# A nanobody against ribosomal protein uS8

The target was uS8, a protein of the small ribosomal subunit, from a Chlamydiota bacterium.

Target sequence: MTVSDPIADLIVRIKNGIAAEHKYVDCPLSKQKVAILAVLKELGFINDYVVNEELRLVRVYLRYAAKLFVVSHDARSPCLS

The site comprised two helical stretches, around Ile7 and from Lys31 to Leu43, a strand from Lys67 to Asp74, and neighbouring loops. The binder was a 125-residue nanobody, numbered sequentially along its chain rather than by an antibody scheme.

Starting design: QVQLVESGGGSVQAGGSLRLSCAASGNTSNLRLMGWFRQGPGKEREGVASIIRRSGSTYYTDSVKGRFTISQDNAKNTIYLQMNSLKPEDTAMYFCAGLQLSRGSGNEFYLSEYWGRGTQVTVSS

Predicted complex (target, then binder):
């Protein structure tokens, strides 16, 4: 289960773009996406991102060969204390 | 591993207020984003509000904007959701969620989602 639809959409677009060896992908702009992209850039998962306020888009410059593993810890049995 | 524990749920009449808390414990150093999600009867889980721990930047879904306020106390690894002007449509199980983003070896990166057990909020008309 993903954190939210906008973040799931962002992650899918990035993974698909990396698999297709694109230089970048475009996503609809949102503050939550920009916040996540800032962390992804800090970690080195992506090369950069550029916000286009006029077009309401964010362009994500991809780092091909990066591999992202998504792990979801279901709340039904939180297991750890 | 990260454990999230919600509290503060309950029953209230429309127009009332509630404050939810979510305490994070465990290895929280890479827990970059925390937020609140809710699931109403017969509905899919939807995002409500989130906060970036480093910057304090917040996000709200349109239906709660102006009524709900997310905040954090980083010294206690806790986030809060102040819910004002509650409506019957806000009735849901409210879940705390956290997003941990980390780098593994080489070109491996991890996005780990952590979820609390939820706390029930019921708003009667």
């Amino acid at each position: 289960m993903t954190v939210s639809d906008p973040i799931a959409d962002l992650i899918v677009r990035i993974k698909n773009g990396i698999a297709a060896e694109h230089k970048y992908v475009d996503c609809p702009l949102s503050k939550q996406k920009v916040a996540i992209l800032a962390v992804l850039k800090e970690l080195g998962f992506i090369n950069d991102y550029v916000v286009n306020e006029e077009l309401r888009l964010v362009r994500v410059y991809l780092r091909y060969a990066a591999k992202l593993f998504v792990v979801s810890h279901d709340a039904r049995s939180p297991c750890l204390s | 591993q990260v454990q999230l524990v919600e509290s503060g749920g309950g029953s209230v009449q429309a127009g009332g207020s509630l404050r939810l808390s979510c305490a994070a414990s465990g290895n929280t150093s890479n827990l970059r984003l925390m937020g609140w999600f809710r699931q109403g009867p017969g509905k899919e889980r939807e995002g409500v509000a989130s906060i970036i721990r480093r910057s304090g930047s917040t996000y709200y879904t349109d239906s709660v904007k102006g009524r709900f306020t997310i905040s954090q106390d980083n010294a206690k690894n806790t986030i809060y959701l102040q819910m004002n002007s509650l409506k019957p449509e806000d009735t849901a199980m409210y879940f705390c969620a956290g997003l941990q983003l980390s780098r593994g070896s080489g070109n491996e990166f991890y996005l780990s989602e952590y979820w609390g057990r939820g706390t029930q909020v019921t708003v009667s008309s």

All structures and binding outcomes here were computed, and none was measured. Each variant was built from and compared with the reference, the best design up to that point. Mutations always refer to the binder.

## The binding loops across the site

The first variant carried p.Phe109Pro in CDR3. Phe109 lay against target Leu43, Gly44, Phe45 and Ala66, and its backbone hydrogen-bonded to Lys67 and Phe69. The binder's predicted hold loosened sharply, and no reliable complex emerged. Proline lacks an amide hydrogen, so it probably disrupted this pairing of backbones.

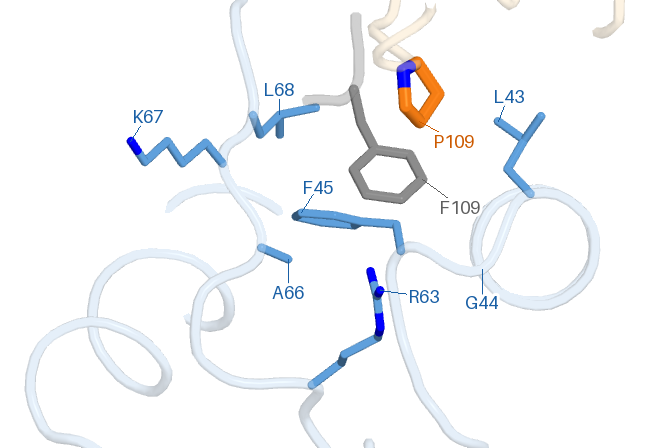
The mutation p.Phe109Pro laid onto the reference pose near target Phe45 and Lys67, with the old side chain gray, the new one orange and target residues blue. Here and below, any dashes link polar atoms that lie close in one sampled model; only those that persist from model to model count as bonds in the text.

In CDR2, p.Ser50Glu replaced a serine that hydrogen-bonded to target Gln32. In silico, it looked like a downgrade. The binder could not be placed with confidence; perhaps the longer, charged side chain fitted poorly there.

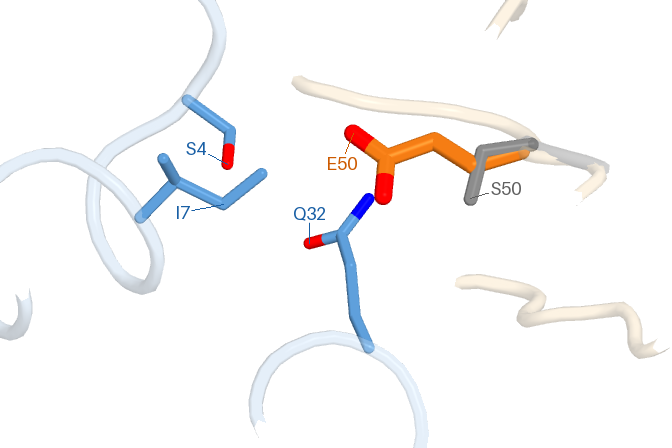
The mutation p.Ser50Glu laid onto the reference pose near target Ser4, Ile7 and Gln32.

Next came p.Leu111Phe + p.Ser112Phe. Leu111 touched target Ile11 and Val70 and paired its backbone with Phe69 and Val71, while Ser112 only grazed Val71 and His73. The model suggested lower affinity and left the pose uncertain. Two adjacent rings may have crowded the strand, though their effects could not be separated.

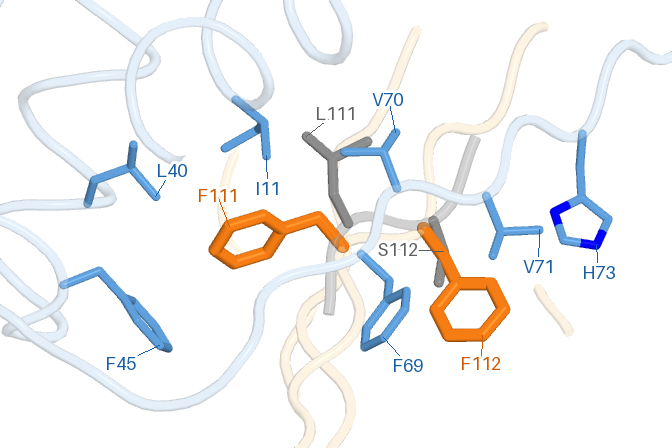
The mutations p.Leu111Phe + p.Ser112Phe beside target Ile11, Phe69, Val71 and His73.

The pair p.Tyr59Asn + p.Leu101Arg altered a CDR2 tyrosine resting on target Gln32 and a CDR3 leucine touching Val39 and Leu40. By the model's account, it likely diminished binding greatly. No dependable pose remained. Losing the ring or bringing charge to a nonpolar patch could each have been responsible.

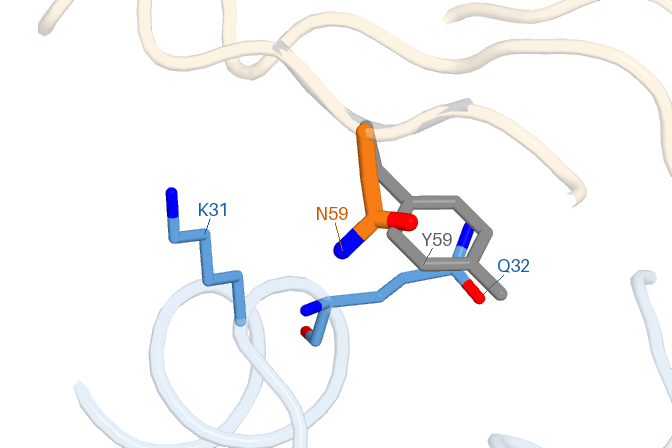
The mutation p.Tyr59Asn laid onto the reference pose near target Lys31 and Gln32.

With p.Asn107Ser, the change fell on a CDR3 asparagine that hydrogen-bonded to target Arg63 and, through its backbone, to Lys67. The predicted outcome was a loss of binding, with no trustworthy structure. Serine may have been too short to reach Arg63.

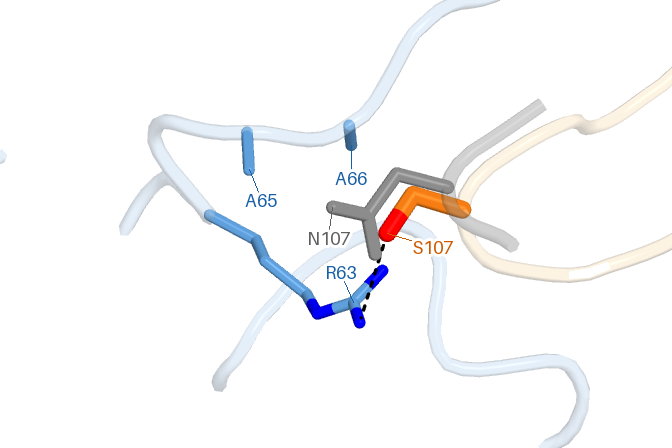
The mutation p.Asn107Ser near target Arg63, Ala65 and Ala66.

In p.Leu33Gln + p.Ser50Gln, glutamines replaced a CDR1 leucine touching target Ile36 and the serine bonded to Gln32. The swap gave a much weaker predicted binder, whose placement was unresolved. A polar amide would be a poor partner for Ile36, but lengthening residue 50 may also have contributed.

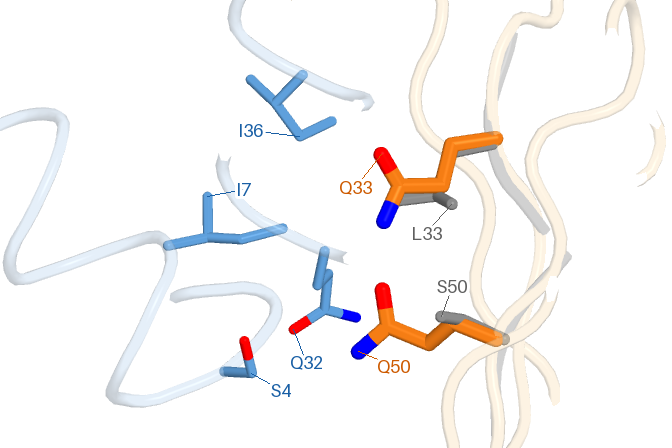
The mutations p.Leu33Gln + p.Ser50Gln laid onto the reference pose near target Ile7, Gln32 and Ile36.

## CDR3 along the target strand

The mutation p.Phe109Ser removed the ring lying against target Leu43, Phe45 and their neighbours. The modelled hold loosened greatly, leaving no credible pose. Serine can still make backbone hydrogen bonds, so lost side-chain packing was a plausible cause in this starting design.

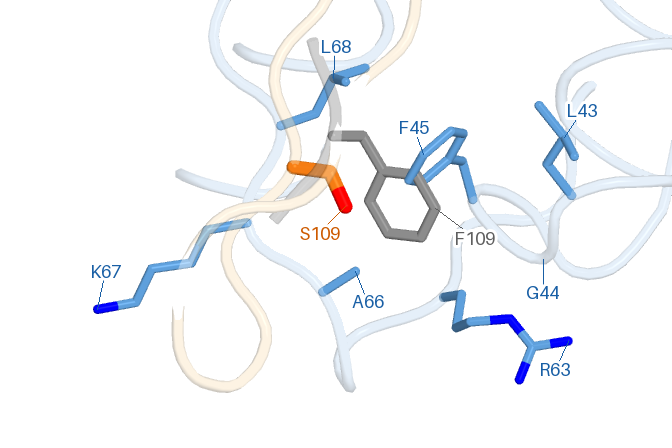
The mutation p.Phe109Ser near target Leu43, Phe45 and Ala66.

The mutation p.Asn107Gln lengthened the side chain that bonded to target Arg63 by one carbon. Checked in silico, it appeared to be a downgrade, and the complex was poorly defined. Taken with the serine variant, this suggested that asparagine's particular reach and shape mattered.

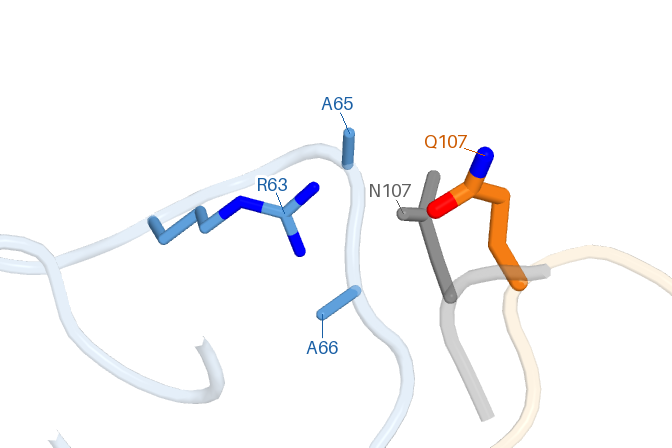
The mutation p.Asn107Gln near target Arg63, Ala65 and Ala66.

Then p.Leu111Arg replaced the leucine nestled against target Ile11 and Val70. The model suggested far lower affinity and offered no convincing arrangement. Burying a charge among nonpolar side chains costs it its water, which probably explained the drop.

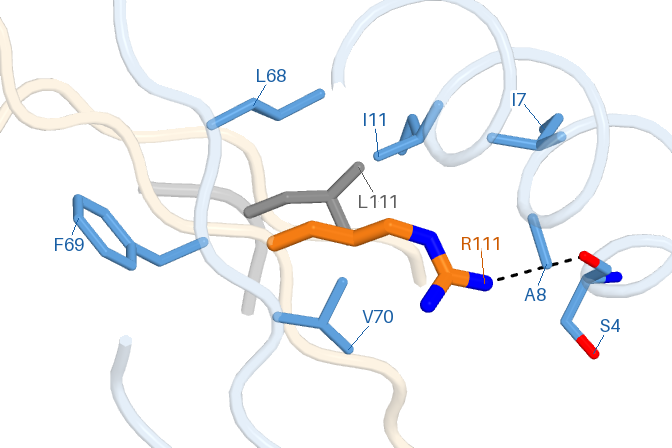
The mutation p.Leu111Arg near target Ile7, Ile11 and Val70.

The mutation p.Ser112Tyr enlarged a residue that merely brushed target Val71 and His73. According to the model, it likely diminished binding, and the pose was again uncertain. The sparse original contacts did not explain this, although both variants with a ring here had fared worse.

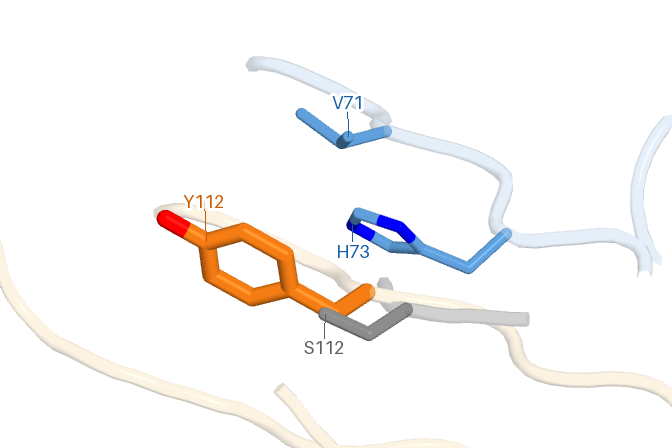
The mutation p.Ser112Tyr beside target Val71 and His73.

## CDR1 and CDR3 at the helices

The pair p.Leu33Phe + p.Phe109Asn changed the leucine on target Ile36 and the ring beside Leu43 and Phe45. The computed outcome was no real change in binding, so the reference stayed. The pose shifted: binder Phe33 reached Ile7, Gln32 and Ile36, while Asn109 touched Phe45 and Leu68 and kept its backbone bonds. Binder Arg32 and Arg54 lost their salt bridges to target Glu42, and binder Arg45 gained one to Asp5. Gains may have offset losses; in this setting, position 109 did not need a ring.

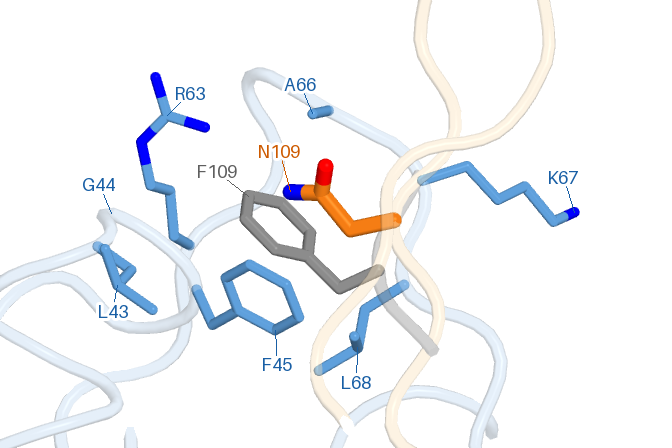
The mutation p.Phe109Asn near target Phe45, Lys67 and Leu68.

In p.Phe109Arg + p.Glu113Thr, that ring changed along with a glutamate that touched target Thr2, Val3 and Ser72 and hydrogen-bonded to Val3, Val71, Ser72 and His73. The swap produced a far stronger predicted binder, which became the reference. In a shifted pose, Arg109 lay on Phe45 and kept its backbone bonds, despite the like charge of target Arg63 nearby. Thr113 packed against Ile7 and retained the bonds to Val71, Ser72 and His73. Binder Arg32 traded its Glu42 salt bridge for contact with Leu43. A compact, uncharged residue may have seated the strand better, but neither mutation was tested alone.

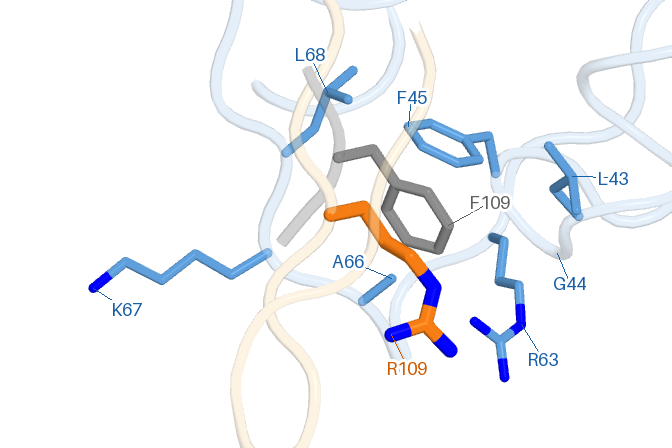
The mutation p.Phe109Arg near target Phe45, Arg63 and Lys67.

On this reference, p.Leu33Tyr replaced a leucine that now touched target Ala35 and Ile36. The predicted hold tightened, and the mutation was carried forward. Tyr33 kept both contacts and added Ile7, so its ring probably helped by spanning the two helices. Elsewhere, binder Arg45 formed a salt bridge with target Asp74, and binder Leu111 reached Leu40, while Leu101 lost touch with Val39 and Leu40.

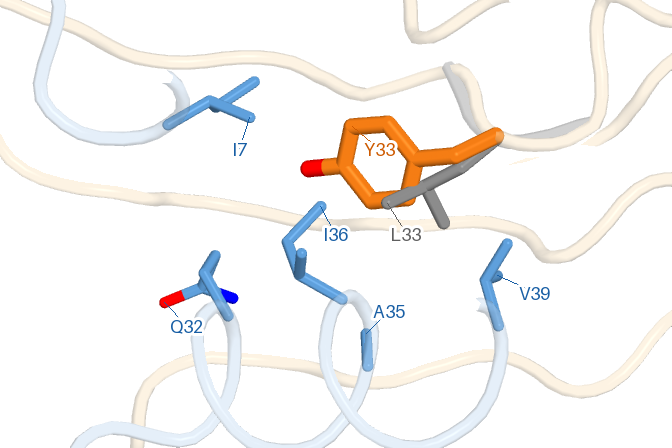
The mutation p.Leu33Tyr among target Ile7, Ala35 and Ile36.

Next, p.Arg32Tyr + p.Leu101Val changed an arginine resting on target Leu43 and a leucine touching Leu43 and Phe45. In silico, the pair looked like an upgrade, and it became the reference. Tyr32 covered Val39 as well as Leu43, and Val101 kept the leucine's partners. A ring plausibly suited this nonpolar surface better than a charge, though the credit could not be divided.

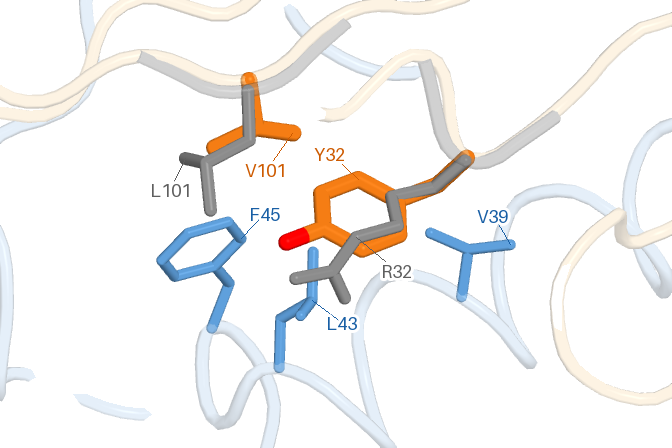
The mutations p.Arg32Tyr + p.Leu101Val beside target Val39, Leu43 and Phe45.

## CDR2 and the nonpolar core

The mutation p.Ile52Leu reshaped a side chain touching target Val39. The model suggested that affinity stayed about where it was, and the reference stood. Leu52 reached Ala35 as well as Val39, but the two similar side chains apparently served equally well.

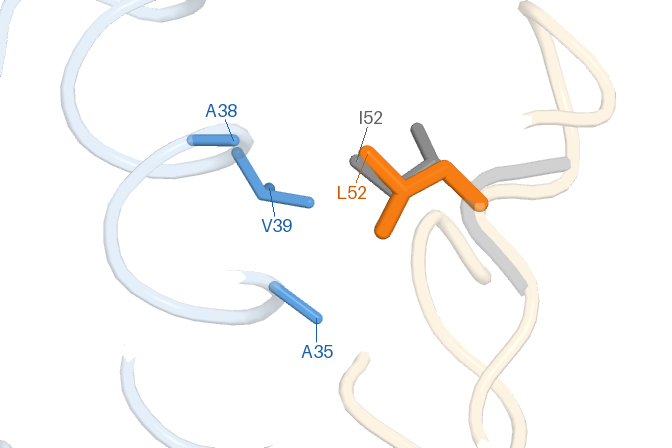
The mutation p.Ile52Leu beside target Ala35, Ala38 and Val39.

The pair p.Ile52Leu + p.Leu111Phe altered that isoleucine on target Val39 and the leucine now touching Ile11, Phe45 and Leu68. From what the model said, it likely had little effect on binding, so neither mutation was kept. Leu52 again added Ala35, while Phe111 added Leu40 and preserved the backbone pairing. A ring was thus tolerated at 111, hinting that the earlier double-phenylalanine loss reflected position 112 or the earlier pose.

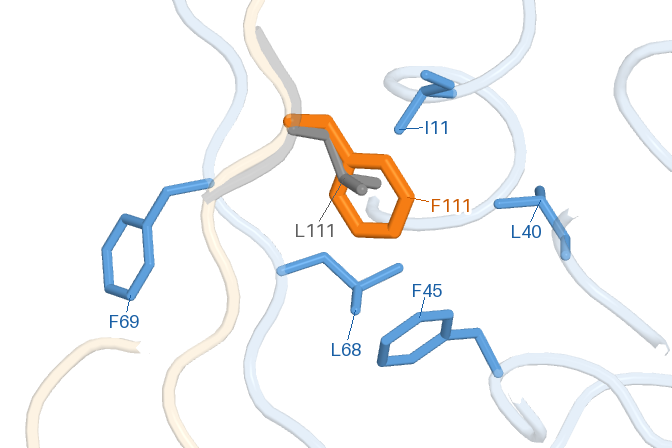
The mutation p.Leu111Phe among target Ile11, Leu40, Phe45 and Leu68.

## The whole interface

The best design carried p.Arg32Tyr + p.Leu33Tyr + p.Leu101Val + p.Phe109Arg + p.Glu113Thr. Its predicted binding was far better than the starting design's, and its interface was modelled with confidence.

Final design: QVQLVESGGGSVQAGGSLRLSCAASGNTSNLYYMGWFRQGPGKEREGVASIIRRSGSTYYTDSVKGRFTISQDNAKNTIYLQMNSLKPEDTAMYFCAGLQVSRGSGNERYLSTYWGRGTQVTVSS

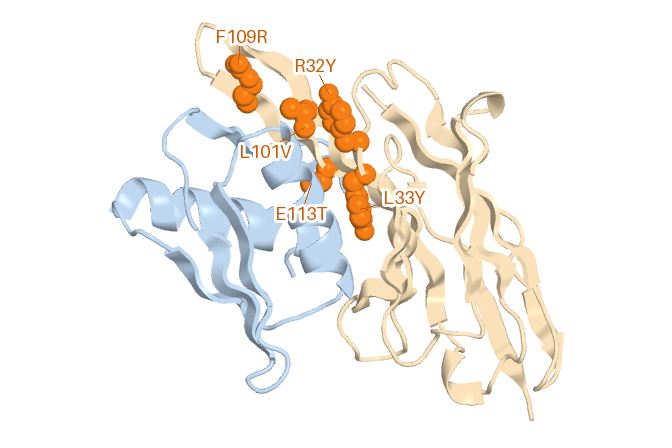
The final complex, with the target pale blue, the binder pale orange and the side chains that differ from the start as orange spheres.

The predictions favored a binder whose backbone paired with the target strand, through residues 107, 109, 111 and 113 and on to framework Trp115. Along that stretch, they favored asparagine at 107, a small residue at 112, and leucine or phenylalanine at 111 against target Ile11, Phe45 and Leu68. Arg109 and Thr113 were supported only as a pair.

Over the helices, they favored tyrosine at 33, spanning target Ile7, Ala35 and Ile36, and Tyr32 together with Val101 over Val39, Leu43 and Phe45. Isoleucine or leucine served at 52. Salt bridges from binder Arg45 to target Asp74 and from binder Asp62 to target Lys31 accompanied this packing, whereas those to Glu42 appeared dispensable.

In the starting design, the predictions argued against proline or serine at 109, arginine at 111, a ring at 112, serine or glutamine at 107, and glutamate at 50. Glutamines at 33 and 50, and Asn59 with Arg101, were disfavored as pairs. Overall, they favored intact backbone pairing beside a closely packed nonpolar surface, with charge kept out of its core.